# Side-chain replacements in a minibinder for an NYN domain

The target was an NYN domain-containing protein from Blastococcus sp. TF02A_35, possibly a single domain of it. The site spanned helices, strands and loops, mixing arginines with aromatic and aliphatic side chains.

Target sequence: MSSASAAAGPASAPVAAAVALLWDLDNVSVSRDDLPDLARALAALVPPQAPRIVAAHYRAYRTHRDMLAEQSFRVLCGGNQPEGTDGVLLRQARRLRRKRGIGQFVLASNDRDFARIATFGSLHVVTLDPTRLSARLRDRANAVTVLARAPAGWRTTTVEPS

Starting binder, 81 residues: DRPFTPADYESLRRRAERIVRRMAATGIVPPQLLAKELKYFLAYLRRNGERITAEDGEEILADFQAWLEEIKRMQEAARRS

Predicted starting complex, target first:
Amino acid sequence: MSSASAAAGPASAPVAAAVALLWDLDNVSVSRDDLPDLARALAALVPPQAPRIVAAHYRAYRTHRDMLAEQSFRVLCGGNQPEGTDGVLLRQARRLRRKRGIGQFVLASNDRDFARIATFGSLHVVTLDPTRLSARLRDRANAVTVLARAPAGWRTTTVEPS
Amino acid sequence: DRPFTPADYESLRRRAERIVRRMAATGIVPPQLLAKELKYFLAYLRRNGERITAEDGEEILADFQAWLEEIKRMQEAARRS
């Protein structure tokens, strides 16, 4: 039943999200032992109700999907094709824009292929190493967040291009 | 934009189970792998039903079916190699 129904009933509308998290696990990753903390740090960059989508090639998918699913990620696989992961995430981004009206994408990847998201949404890029961030993706990003490992977790630094 | 309901979950569950049965009948994809994929599909819907629409549910089922077909293709390719 509705827990907070003052403005609307329990089934009056789906949870509205202005933003979604897209995570390219093949590109932005850490060791298996550290990956749960990275997943939590990435999820913290969006509201709890926002879609959290992560994709990986088959071996990484099999290895990490239990932990990622426990953190409420939708875990998708690109198979074994070289650009399979990119394709899966781009298709999901277009679907989210078209079907859910989501116009803001927090993207954890350095890969230039994702620059095309900027043609239909605002792009907030997250990277662990800004020297790896492709120029094409950086040029299209509305903001770039760098996540750096710190003793108590992950430190964030966000820069909006001028 | 219609909210995802328990009735939608049950409909998708039955349809996903039918897809798995058809895929199992081919003999190409190991049954244990199909069971695992179904388990994760259902768990995702249960965990996230309040965050998605009925239409989202339909798309997630379509993605599930497409993913099982891709697993089948990968299994077929491994046998040929």

The binder initially faced the site with its second and third helices. Its E37, D56, E59 and D63 paired with target arginines, while its W67 lay against the target's Y58, Y61 and C77. All structures and binding outcomes here were computed, and none was measured. Each variant was built on, and compared with, the best design so far.

## K36E + I71L

K36E + I71L strengthened predicted binding, and both replacements were kept. Neither original residue had held a steady contact. On helix 2, E36 now formed salt bridges with the target's R62 and R65, where lysine had offered only like charge. On helix 3, L71 rested against the target's Y58. Either could have supplied the gain.

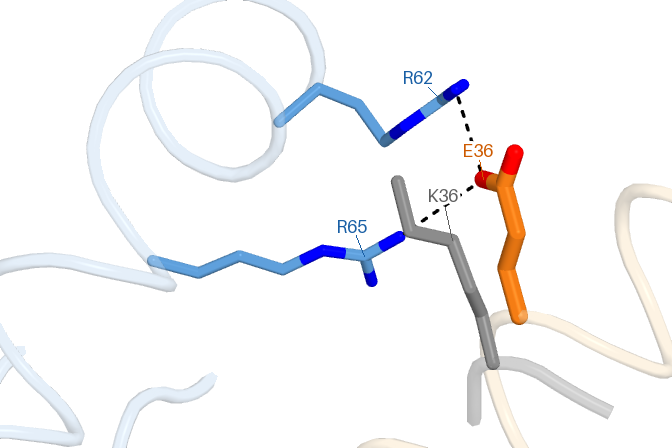
K36E beside target R62 and R65, with the old side chain gray, the new one orange and target residues blue. In every panel, a dashed line is a polar contact in that particular model; a bond that most other predictions lack is treated as absent in the text.

## Y40L + Y44S

When Y40L + Y44S was applied, predicted binding fell sharply. On binder helix 2, Y40 had lain against the target's R65 and D66, hydrogen-bonding to the latter, and Y44 against R74. The variant could not be placed reliably, perhaps because losing both rings removed too much contact surface.

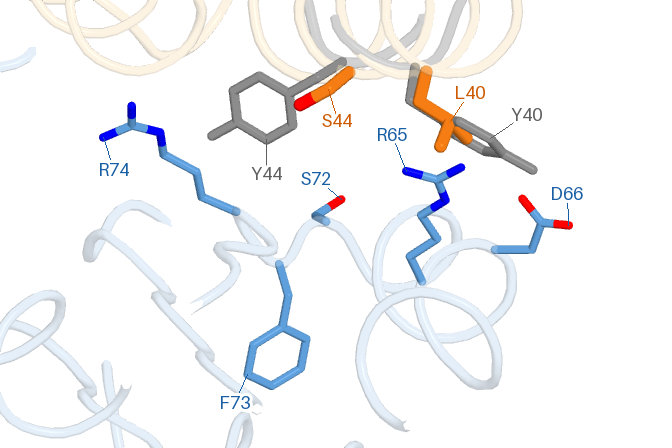
Y40L + Y44S laid onto the earlier design's pose, with target R65, D66 and R74.

## Y40F + D63N

The Y40F + D63N variant was predicted to bind about equally and was not kept. F40 gave up the hydrogen bond to target D66 and lay against R65, A69 and V75. On helix 3, D63 had formed salt bridges with target R74 and R95 and a hydrogen bond to Q92; neutral N63 merely grazed R74 and L76.

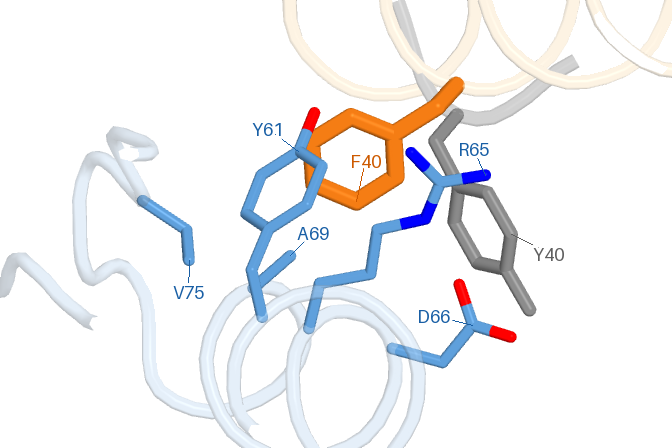
Y40F with target Y61, R65, D66, A69 and V75.

## Y40F

Y40F alone strengthened predicted binding and was carried forward. The ring again met target R65, A69 and V75, although binder E36 lost its salt bridge to R65. This largely nonpolar patch seemed to suit a ring without a hydroxyl. By comparison, D63N had apparently cancelled the benefit in the preceding variant.

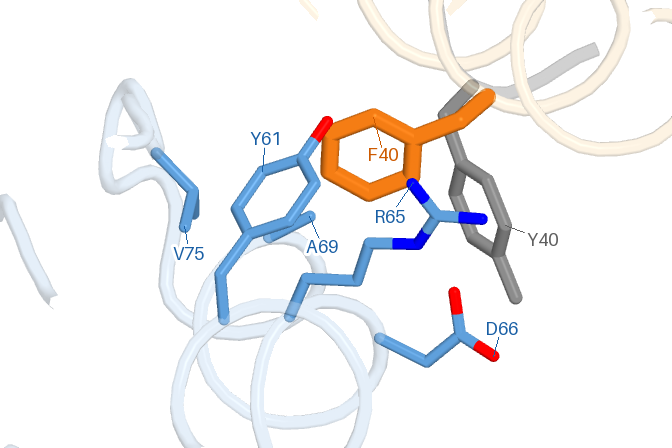
Y40F among target Y61, R65, D66, A69 and V75.

## R47E + I60S

With R47E + I60S, predicted binding dropped steeply, and no dependable pose emerged. R47 on helix 2 had rested on the target's A69 and E70, and I60 on helix 3 against R74. Glutamate might have been repelled by target E70, and serine offered little nonpolar surface, but their effects were not separated.

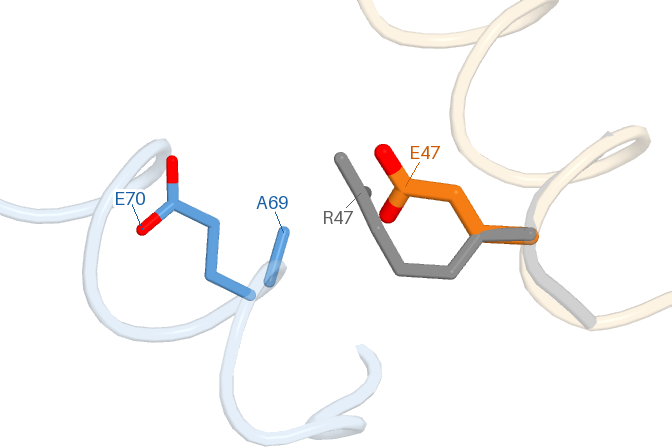
R47E laid onto the earlier design's pose, with target A69 and E70.

## N48Q + E70L

The N48Q + E70L variant bound about equally in the model and was set aside. On helix 2, glutamine lost N48's faint touch on target S72. On helix 3, leucine brushed target G78 and G79, where the binder's E70 had made no lasting contact.

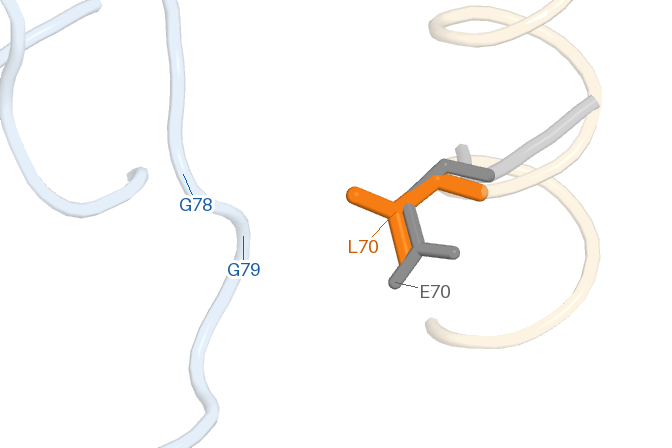
E70L near target G78 and G79.

## N48Q

N48Q alone left predicted binding essentially unchanged and was not retained. The longer amide again found no steady partner. Binder E37 gained a salt bridge to target R62, while I60 lost its contact with R74.

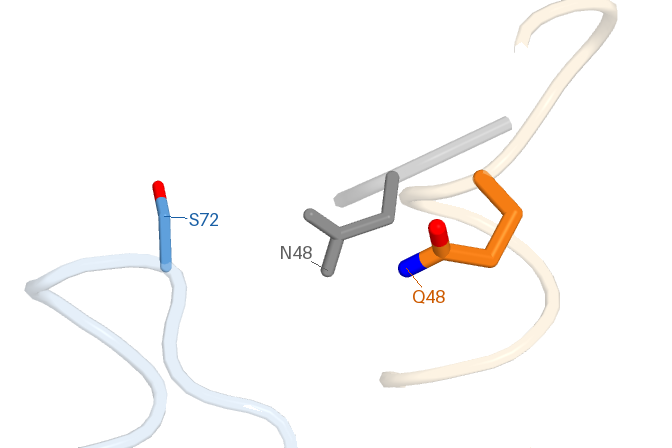
N48Q near target S72.

## L33I + L71I

When L33I + L71I was applied, predicted binding went down. On helix 2, L33 had grazed target Y58 and R62, whereas isoleucine grazed only R62. I71 lost the leucine's contact with Y58. Branching nearer the backbone may have drawn both side chains away from that ring.

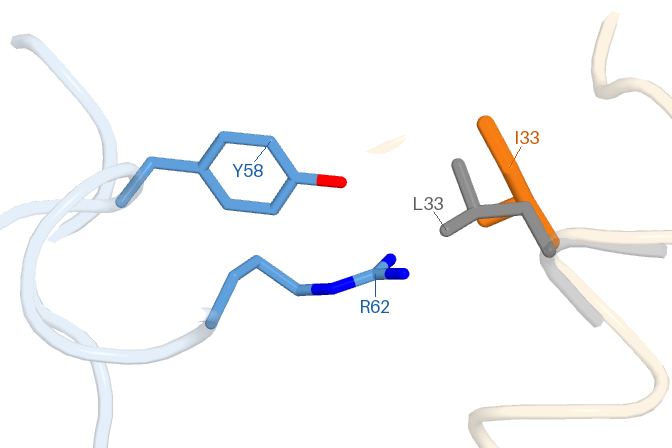
L33I with target Y58 and R62.

## I60M + L71I

The I60M + L71I variant was expected to bind about equally and was not kept. Methionine preserved the packing against target R74, while I71 again missed Y58. This suggested that L33I had caused the preceding decline, unless methionine compensated here.

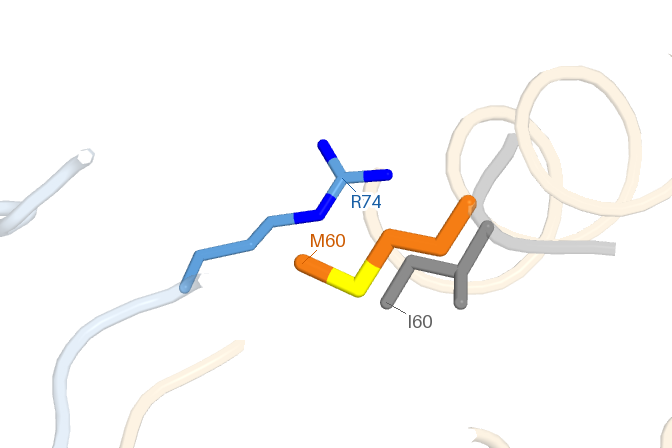
I60M against target R74.

## F40V + R51Q

F40V + R51Q greatly weakened predicted binding. Valine kept contact with target R65 but no longer reached A69 or V75. R51, on helix 2, had hydrogen-bonded to target S72 and the backbone of P48, despite the like charge of nearby R52. Q51 instead bonded to R100 through its own backbone. Either loss could have been costly.

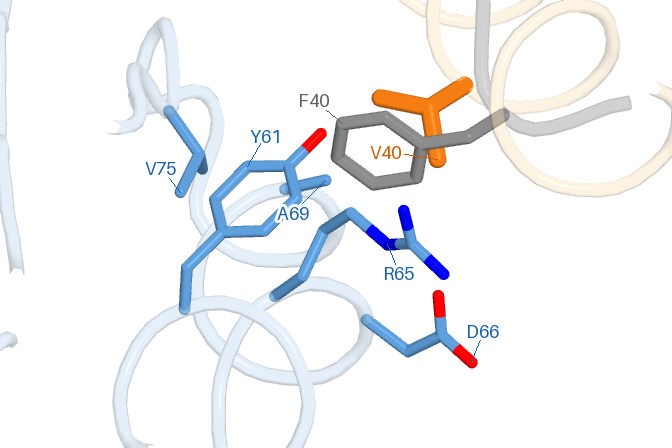
F40V with target Y61, R65, D66, A69 and V75.

## E55M + D56E

With E55M + D56E on helix 3, predicted binding stayed flat, and neither replacement was adopted. Methionine gave up E55's salt bridge to target K99, and binder E59 also lost its link to that lysine. E56 preserved the salt bridge to target R100 and added packing against it, possibly offsetting those losses.

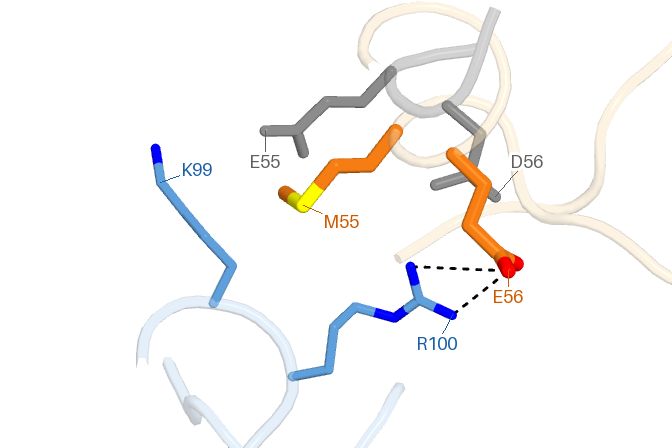
E55M + D56E with target K99 and R100.

## L33Y + R51V

The L33Y + R51V variant was predicted to bind far worse and had no reliable placement. Valine could not reproduce R51's side-chain hydrogen bonds to target P48 and S72, and tyrosine added bulk near Y58 and R62. Blame could not be assigned to either alone.

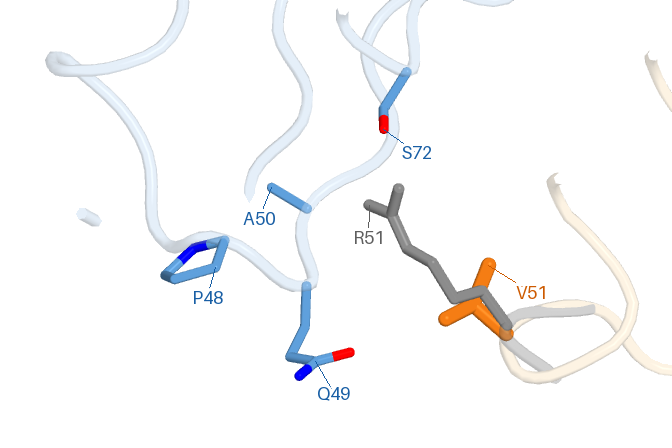
R51V laid onto the earlier design's pose, with target P48, Q49, A50 and S72.

## E70L

E70L alone left modelled binding about unchanged and was not kept. Where glutamate had lacked a steady partner, leucine only skimmed target G78 and G79, glycines that offered little surface to bury.

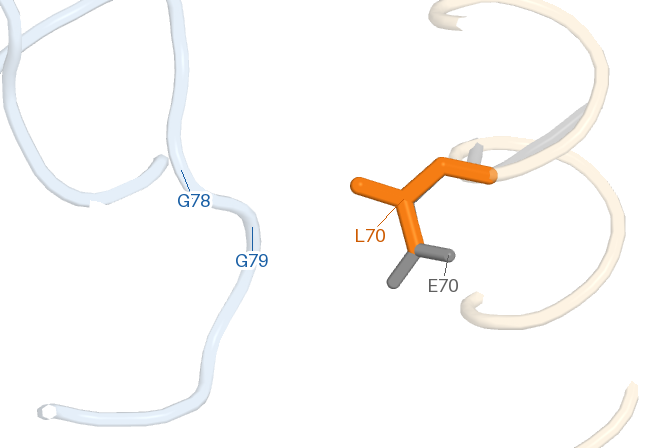
E70L beside target G78 and G79.

## Y44Q + D63N

When Y44Q + D63N was applied, predicted binding went up, and both replacements were kept. The binder shifted on the target. Q44 exchanged the tyrosine's contact with target R74 for packing on V75 and a hydrogen bond to its backbone. N63 surrendered the aspartate's salt bridges but lay against L76 and bonded to the backbone of C77. Binder N48 also reached the backbone of target F73.

Amides can both donate and accept hydrogen bonds, which suits an exposed strand edge. Since D63N had not helped earlier, any benefit from it probably depended on Q44 and the shifted pose.

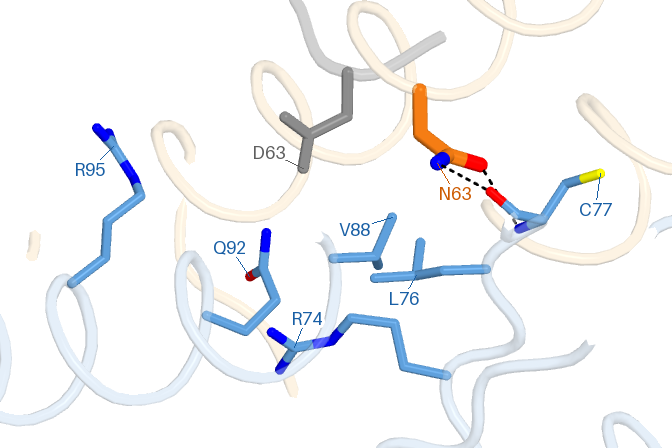
D63N with target R74, L76, C77, V88, Q92 and R95.

## I52Q + E59W

The I52Q + E59W variant bound far worse in the model. In the binder loop, glutamine lost I52's slight contact with target R74. On helix 3, tryptophan lay against target Q92, R95 and L96 but sacrificed E59's salt bridges to R91 and R95 and hydrogen bond to Q92. Lost charge pairing was a plausible cause, though not isolated.

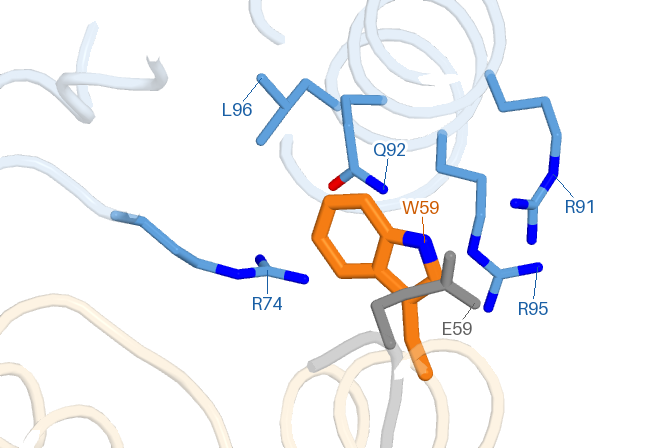
E59W with target R74, R91, Q92, R95 and L96.

## F40Y + N63K

F40Y + N63K severely weakened predicted binding, leaving no trustworthy pose. Tyrosine restored a hydroxyl to the ring nestled among target Y61, R65, D66, A69 and V75. Lysine replaced the amide bonded to target C77 and brought positive charge toward R74 and R95. Both changes may have contributed.

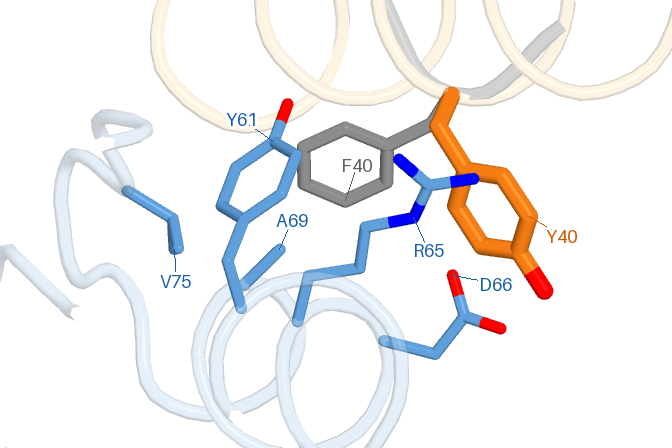
F40Y laid onto the earlier design's pose, with target Y61, R65, D66, A69 and V75.

## The resulting design

The best design overall carried K36E + Y40F + Y44Q + D63N + I71L. It was predicted to bind far better than the starting binder, with a confidently modelled interface.

Final sequence: DRPFTPADYESLRRRAERIVRRMAATGIVPPQLLAEELKFFLAQLRRNGERITAEDGEEILANFQAWLEELKRMQEAARRS

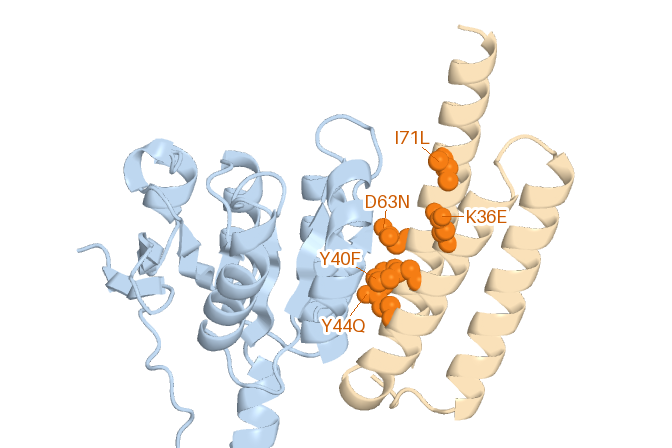
The final complex, target pale blue and binder pale orange, with side chains that differ from the start as orange spheres.

## What the target wants

The predictions favored a nonpolar center flanked by acids. Phenylalanine at binder position 40, over target A69 and V75, was the only replacement shown to help alone. Isoleucine or methionine at position 60 suited target R74, while binder W67 and M74, never varied, covered target Y58.

Binder E36 and E37 matched target R62 and R65, and binder E55, D56 and E59 matched the basic patch of R74, R91, R95, K99 and R100. Amides at binder positions 44, 48 and 63 bonded to the target backbone from F73 to C77. Binder R47 paired with target E70, and R51 reached the P48 loop. In the final pose, binder E70 also bonded to target N80 and Q81, so its earlier tolerance of leucine may no longer apply.

The predictions disfavored variants with an aliphatic residue at position 40, an acid at 47 together with serine at 60, loss of R51, tryptophan at 59 or lysine at 63. Each warning came from paired replacements and is less certain for any one position.